Scientist: The target is RlmB, a 23S rRNA methyltransferase from Bacillota: MLVYGKNTLKEIEAKDIRRVFVNKNIQDKELFAYLKDNKIKYELVDNTFLSKKVNGNHQGIVIETNDYNYYNLDECFSEEFVVILDHLEDPHNFGAIIRTCEAAGIKSVIIPKDRSVRVNETVMKTSTGALSRVKVLLVSNINDAINKLKKENFFVYAADMDGKDYRKYNFDGKKCLVIGNEGSGVSNLVLKNCDEVISIPMKGKVNSLNASVAAAILIFNMNGE

The starting minibinder is: FDFFFLDEDLSDDELERKFEELQEAFLEAAEEFAETGDTEEFREYAREAAKAFQIILERLAEQ

Predicted starting complex, target first:
């Protein structure tokens, strides 16, 4: 994957960096010391080369990284608050949700293997720092994952328009929040498998609620914020 | 984060427009902070944005 910027470089573990492209005119001794100290392979290139590789403010630095290494479901069982994304499609929503999770101290986000957003270059651009602190767990089946989480004492809430007002709940204890697809919401089979269905009450002409905004509202409330 | 500050006298229409503006701003901020790599600044922003969304929705429900 290709990501960019000096701050982004410092947020990636050196083992996940294949190489760095650096503008040959850059005079940043700390950058080159950092690259050498961490044994990071780099190439000196002109600015035109960098601007062809990425579309953004690269600040003279483009980073080639390994693909994301997904975690297994059992790596979240000791946590107190986890999030499932039920076939989320938009990488911008995914990136924003990952960053929101990091901000709230949530350490794991669970996604299905098929018909779902993945950690791609778009997600990396929008969530680079957060992915060092938030694990993305890959599962074959969301209902199976919910059953395993319930065995680990997680109480599972689905966010859906037909749910009860989220403000009427006490969210103490181990919990899981399920966020649905942007268009179709949480699937009926998943809804039936959740312990409770909660909603953000909508009134008047506020007709559309972005999935990442819905996640932010619920996560910070469920976290006692 | 001055744009999270809400005037007490906003109508339902003004609150709804403010909500949509904040939704757009949240998505843009997520991309901007990703480009700068300042995760601590986005963390603070996201927390305050979530509070502002909740306040607007509560006021719409009361009015």
């Amino acid at each position: 994957m290709l990501v960019y910027g000096k701050n982004t470089l410092k947020e990636i573990e050196a083992k996940d960096i294949r190489r760095v492209f650096v503008n040959k005119n850059i005079q940043d001794k700390e950058l080159f010391a950092y690259l050498k100290d961490n044994k990071i392979k780099y190439e000196l290139v002109d600015n035109t080369f960098l601007s062809k590789k990425v579309n953004g403010n690269h600040q003279g630095i483009v980073i080639e990284t390994n693909d994301y290494n997904y975690y297994n479901l059992d790596e979240c069982f000791s946590e107190e608050f986890v999030v499932i994304l039920d076939h989320l499609e938009d990488p911008h929503n995914f990136g924003a949700i990952i960053r929101t999770c990091e901000a709230a101290g949530i350490k794991s986000v669970i996604i299905p293997k098929d018909r779902s957003v993945r950690v791609n270059e778009t997600v990396m651009k929008t969530s680079t720092g957060a992915l060092s602190r938030v694990k993305v767990l890959l599962v074959s089946n969301i209902n199976d994952a919910i059953n395993k989480l319930k065995k680990e004492n997680f109480f599972v809430y689905a966010a859906d328009m037909d749910g009860k007002d989220y403000r009427k709940y006490n969210f103490d204890g181990k919990k899981c929040l399920v966020i649905g697809n942007e268009g179709s919401g949480v699937s009926n089979l998943v809804l039936k498998n959740c312990d409770e269905v909660i909603s953000i009450p909508m009134k008047g002409k506020v007709n559309s609620l972005n999935a990442s905004v819905a996640a932010a509202i619920l996560i910070f409330n469920m976290n006692g914020e | 984060f001055d744009f999270f500050f809400l005037d007490e006298d906003l109508s339902d229409d003004e609150l709804e427009r403010k909500f949509e503006e904040l939704q757009e701003a949240f998505l843009e901020a997520a991309e901007e902070f990703a480009e700068t790599g300042d995760t601590e600044e986005f963390r603070e922003y996201a927390r305050e944005a979530a509070k502002a969304f909740q306040i607007i929705l509560e006021r719409l429900a009361e009015q």

Where does it sit?

Colleague: Its two helices lie across the target's helices around Arg99 and Val213 and the loop from Ile200 to Asn210. All structures and binding effects here are computed, not observed. The binder ends at residue 63, so higher numbers always belong to the target.

Scientist: Do the binder swaps Asp13 to Ser and Glu35 to Leu enhance predicted affinity over the start?

Colleague: No, it is comparable, so the start remains the running best. These first-helix residues only graze the target's Lys205 and Lys125, respectively, and their replacements make no lasting contact. There seems little to lose here.

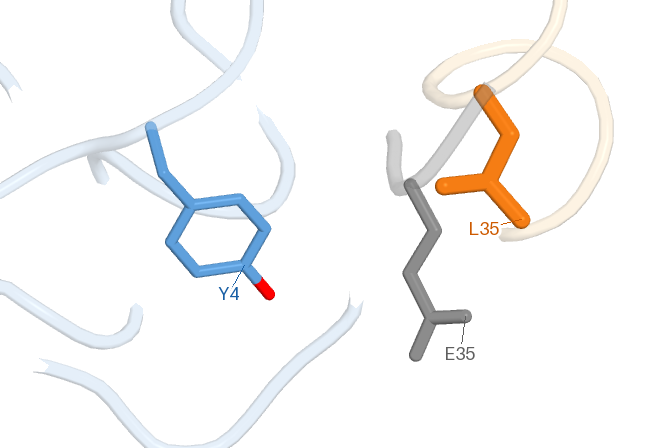
Glu35 to Leu with the target's Tyr4, showing the old side chain in gray, the new in orange and target residues in blue. In every panel, a dashed line is a polar contact in that particular model; the text goes by what most predictions agree on, which may be fewer bonds.

Scientist: How do Gln23 to Ile and Arg43 to Met alter the predicted interaction?

Colleague: It is greatly diminished. Gln23, in the first helix, hydrogen-bonds to the target's Asn210 backbone, and Arg43, in the second, forms a salt bridge with Glu102. Neither hydrophobic replacement can do that job, though the variant has no reliable placement to inspect.

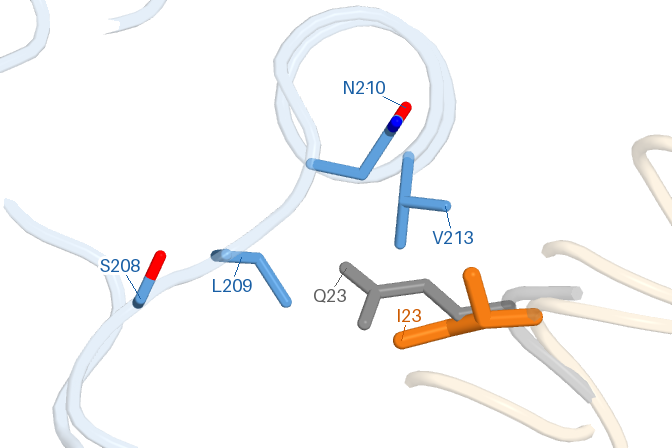
Gln23 to Ile with the target's Ser208, Leu209, Asn210 and Val213.

Scientist: Do Glu16 to Phe and Ala34 to Ile reduce the predicted hold on the target?

Colleague: Yes, it is reduced, and the binder's position becomes uncertain. Glu16 hydrogen-bonds to the target's Lys205 backbone, which Phe's ring cannot do. Ala34 rests against Thr126, where Ile may fit less well.

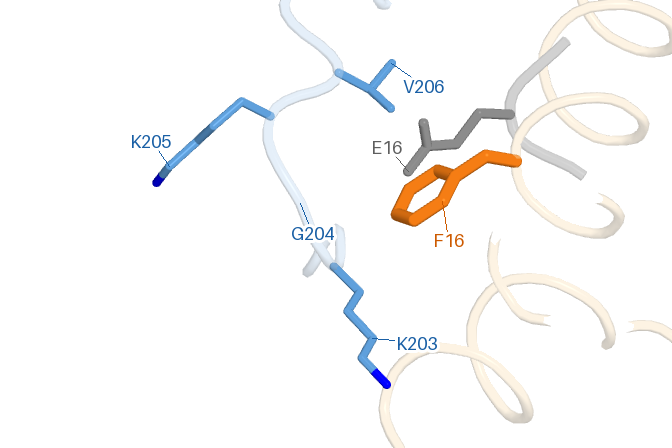
Glu16 to Phe with the target's loop from Lys203 to Val206.

Scientist: Classify the predicted effect of Gln23 to Arg with Glu31 to Lys.

Colleague: Strongly affinity-reducing, with no dependable docking. Arg is longer than Gln and may not suit the spot beside the target's Asn210. Lys reverses the charge of Glu31, which hydrogen-bonds to His92. Either could be responsible.

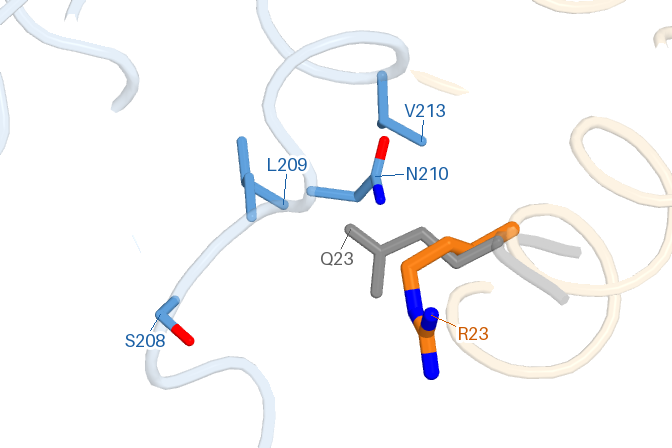
Gln23 to Arg with the target's Ser208, Leu209, Asn210 and Val213.

Scientist: Does the design with Gln23 to Gly and Arg43 to Phe show enhanced predicted affinity?

Colleague: No, it is much diminished, and again its placement is unresolved. Gly removes the side chain lying against the target's Leu209 and Val213 and tends to loosen helices. Phe cannot pair with Glu102.

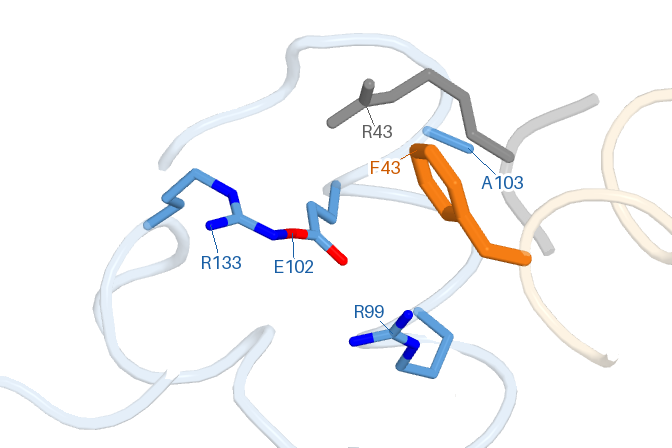
Arg43 to Phe with the target's Arg99, Glu102, Ala103 and Arg133.

Scientist: What do Arg47 to Lys and Gln54 to Glu do to the modelled interaction?

Colleague: They enhance it, making this the running best. On the second helix, Lys47 preserves both the packing on the target's Phe220 and the salt bridge to Glu225. Position 54 trades a hydrogen bond to the Ile217 backbone for bonds to Tyr166 and Asn221, good donors for a carboxylate. Arg43 now reaches Glu225 too. Glu54 is a plausible cause, but it is not tested alone.

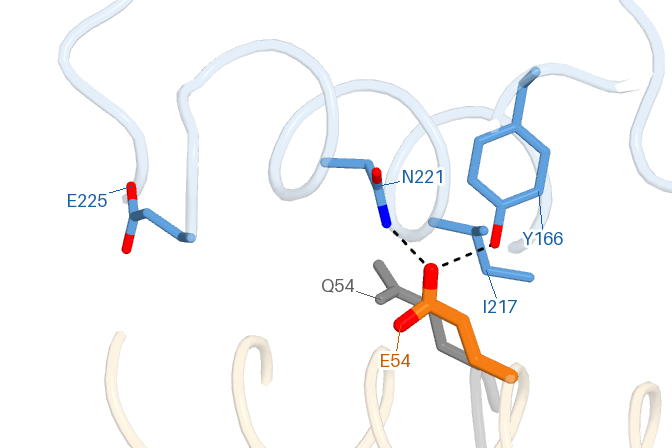
Gln54 to Glu with the target's Tyr166, Ile217, Asn221 and Glu225.

Scientist: Is the predicted hold reduced by Ala34 to Ser and Arg43 to Leu?

Colleague: Yes, sharply, and no trustworthy arrangement emerges. Leu can supply neither Arg43's hydrogen bond to the target's Ala103 backbone nor its bridge to Glu225. Ser adds a hydroxyl where Ala34 sits against Arg99 and Thr126.

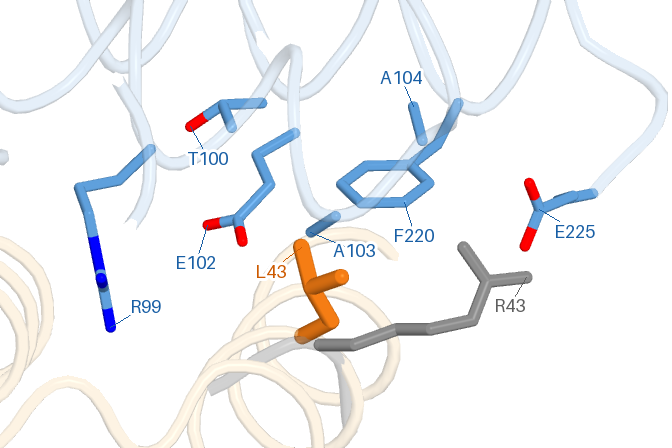
Arg43 to Leu, laid onto the earlier design's pose, with target residues including Glu102, Ala103 and Glu225.

Scientist: How would you classify Ala50 to Val with Ala61 to Leu?

Colleague: Strongly affinity-enhancing in the prediction, and both swaps join the running best. Ala50 only brushes the target's helix, whereas Val nestles against Ala216 and Ile217. Near the binder's end, Ala61 touches Lys203, while Leu also covers Pro201 and Met202. Both probably fill spare hydrophobic space, though their shares cannot be separated.

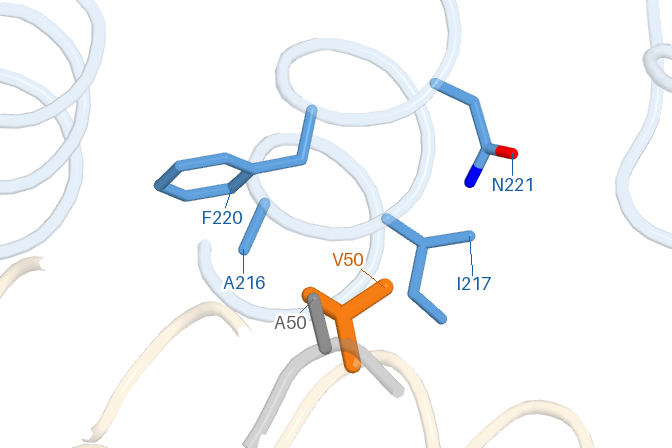
Ala50 to Val with the target's Ala216, Ile217, Phe220 and Asn221.

Scientist: Do Phe26 to Val and Phe53 to Tyr improve predicted affinity over the running best?

Colleague: No, it falls steeply. Phe26 lies on the target's Val213 and Ala216, and the shorter Val loses that contact. Tyr53 retains Phe's packing on Val213 and Ile217, but brings a hydroxyl to a greasy patch. Hydrogen bonds from the binder's Gln23 to Ser208 and Glu31 to His92 also disappear.

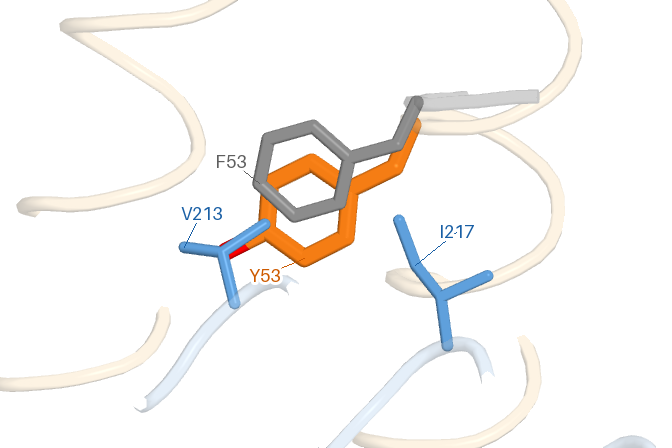
Phe53 to Tyr with the target's Val213 and Ile217.

Scientist: State how Ala30 to Val and Phe42 to Thr change the predicted interaction.

Colleague: It is diminished. Val30 adds the target's Arg99 to its Ala96 contact, and Thr42 still touches Ala103 while hydrogen-bonding to Arg99. That bond may be a poor substitute for a ring against Arg99's long side chain. The Lys47 bridge to Glu225 is also lost.

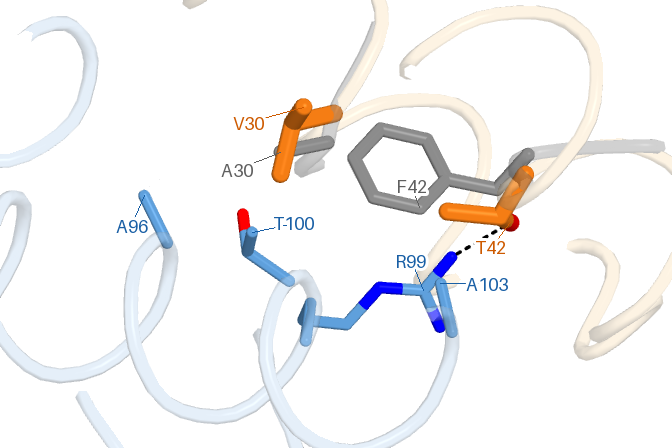
Phe42 to Thr and Ala30 to Val with the target's Ala96, Arg99, Thr100 and Ala103.

Scientist: Do Ala30 to Glu and Ala34 to Leu loosen the modelled hold?

Colleague: Yes, greatly. Glu30 still meets the target's Ala96, and Leu34 touches Arg99 as well as Thr126. But the binder's Phe42 loses Arg99, and Gln23 loses its bond to Ser208. Larger side chains may disturb the seating of this close-lying helix.

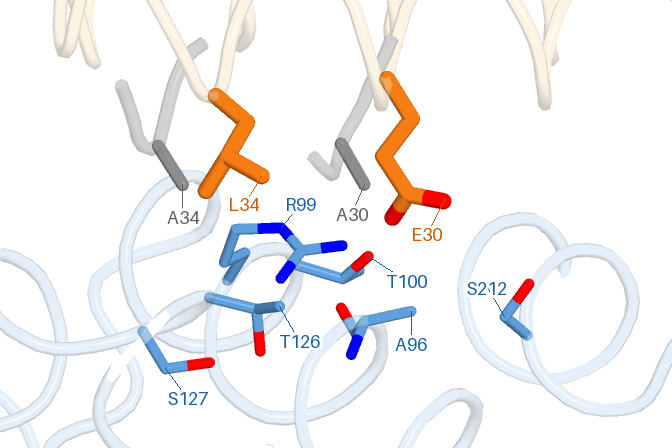
Ala34 to Leu and Ala30 to Glu with target residues including Ala96, Arg99 and Thr126.

Scientist: Which predicted class fits Leu27 to Tyr with Arg43 to Ala?

Colleague: Strongly affinity-reducing. Leu27 only skims the target, while Tyr hydrogen-bonds to Asp90 and leans on His92. Ala43 still touches Ala103 but gives up the backbone bond and the Glu225 bridge. Losing arginine's polar contacts may outweigh whatever Tyr adds.

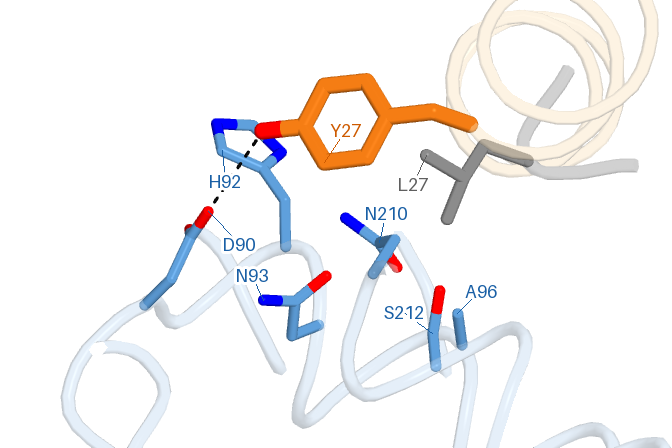
Leu27 to Tyr with target residues including Asp90, His92 and Asn210.

Scientist: Is predicted affinity enhanced by Glu16 to Val and Phe42 to Leu?

Colleague: No, diminished. Val16 stays against the target's Lys205 but loses the backbone hydrogen bond and the Val206 contact. Leu42 meets Arg99 and Ala103 as Phe does, perhaps with less surface. The binder's Asp12 gains a bridge to Lys205, while Lys47 loses its bridge to Glu225.

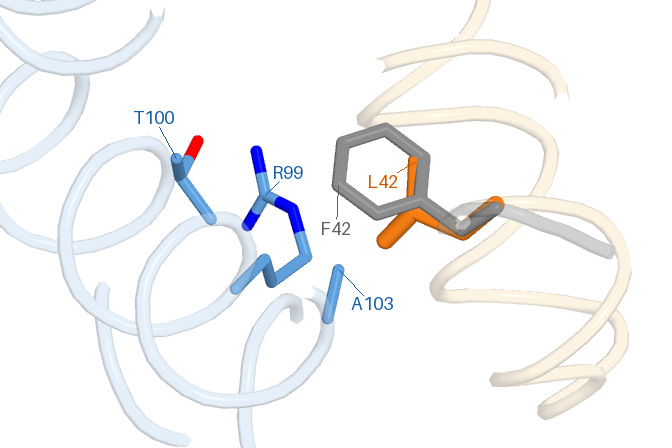
Phe42 to Leu with the target's Arg99, Thr100 and Ala103.

Scientist: How does the computed interaction respond to Phe26 to Trp and Leu60 to Trp?

Colleague: It is diminished. Trp26 keeps the target's Val213 and Ala216 and adds a hydrogen bond to Ser212. Trp60 settles against Met202 and Lys203, in a loop Leu hardly reaches. These contacts don't explain the decline. The bulk may shift the binder, since Phe19 leaves Val206, Ala30 leaves Ala96 and Lys47 loses its salt bridge.

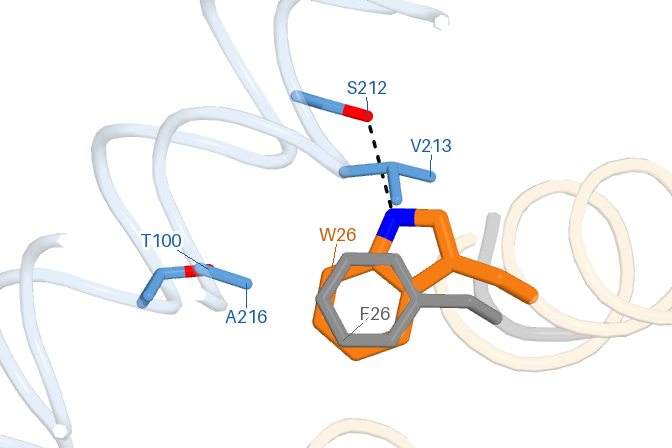
Phe26 to Trp with the target's Thr100, Ser212, Val213 and Ala216.

Scientist: Do Leu27 to Ser and Glu54 to Tyr weaken the predicted hold?

Colleague: Yes, severely. Position 27 makes only glancing contact either way. Tyr54, however, merely grazes the target's Tyr166, giving up Glu's hydrogen bonds to it and to Asn221. That loss is the likelier cause, and Arg43's bridge to Glu225 goes as well.

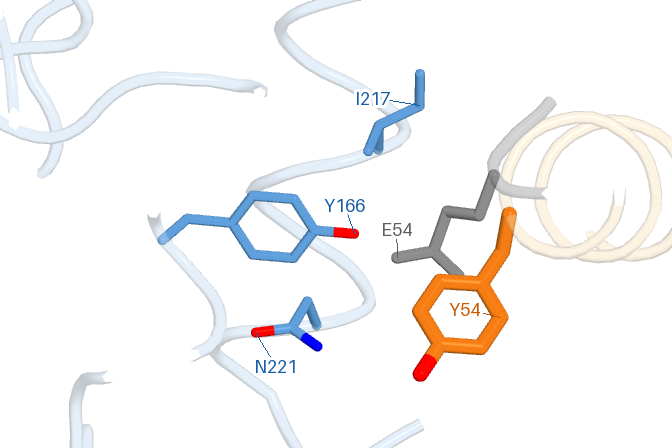
Glu54 to Tyr with the target's Tyr166, Ile217 and Asn221.

Scientist: Classify Asp13 to Gln with Glu31 to Leu by predicted affinity.

Colleague: Neutral, so neither swap is kept. Gln13 drops the salt bridge that Asp makes to the target's Lys205 in the running best. Leu31 replaces the hydrogen bond to His92 with packing and still touches Thr126. Both polar contacts appear dispensable, perhaps because water competes for them.

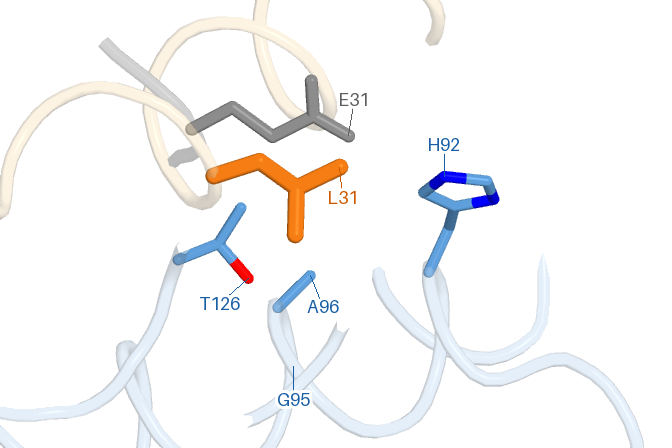
Glu31 to Leu with the target's His92, Gly95, Ala96 and Thr126.

Scientist: Do Glu16 to Lys and Phe42 to Val raise predicted affinity?

Colleague: No, they lower it. Lys16 loses the backbone bond and the Val206 contact, and sets a positive charge beside the target's Lys205. Val42 scarcely reaches Arg99 and leaves Ala103, suggesting that it is too short.

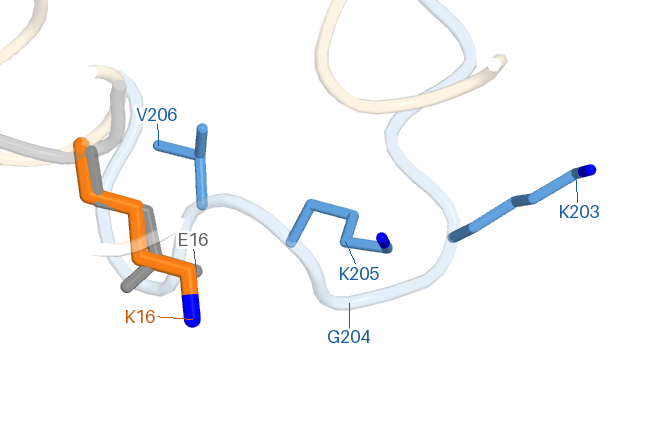
Glu16 to Lys with the target's loop from Lys203 to Val206.

Scientist: How do Phe42 to Leu and Phe53 to Leu alter the modelled interaction?

Colleague: It is greatly diminished. Leu42 keeps the target's Arg99 but loses Ala103, and Leu53 keeps Ile217 but loses Val213. Each ring seems to span a patch that Leu only partly covers here.

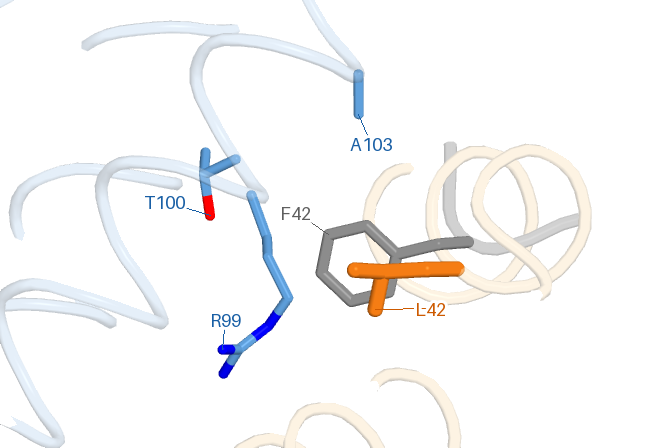
Phe42 to Leu with the target's Arg99, Thr100 and Ala103.

Scientist: Which design is best overall?

Colleague: The one carrying Arg47 to Lys, Ala50 to Val, Gln54 to Glu and Ala61 to Leu. It is predicted to bind far better than the start, with a confidently modelled interface: FDFFFLDEDLSDDELERKFEELQEAFLEAAEEFAETGDTEEFREYAKEAVKAFEIILERLLEQ

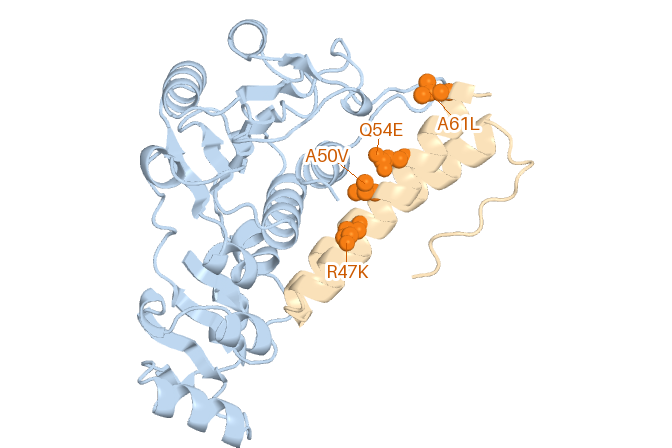
The final complex, with the target in pale blue, the binder in pale orange and side chains differing from the start as orange spheres.

Scientist: What does this target want from a binder?

Colleague: The swaps come in pairs, so preferences at single positions are inferences. The predictions favor a fitted hydrophobic center: the binder's Phe26, Val50 and Phe53 over the target's Val213, Ala216 and Ile217, with Phe42 on Arg99 and Ala103, and Leu61 along Pro201 to Lys203.

Around that center they favor well-placed polar groups: Glu16 and Gln23 bonding to the target's loop backbone, Arg43 and Lys47 facing Glu225, and Glu54 accepting hydrogen bonds from Tyr166 and Asn221. Binder positions 30 and 34 appear to suit alanine, while 13, 31 and 35 tolerate some change.

They disfavor shrinking the phenylalanines at 26, 42 and 53, replacing Gln23, stripping the charge from Arg43 or Glu54, and adding bulk where the fit is already close, even when it brings new contacts.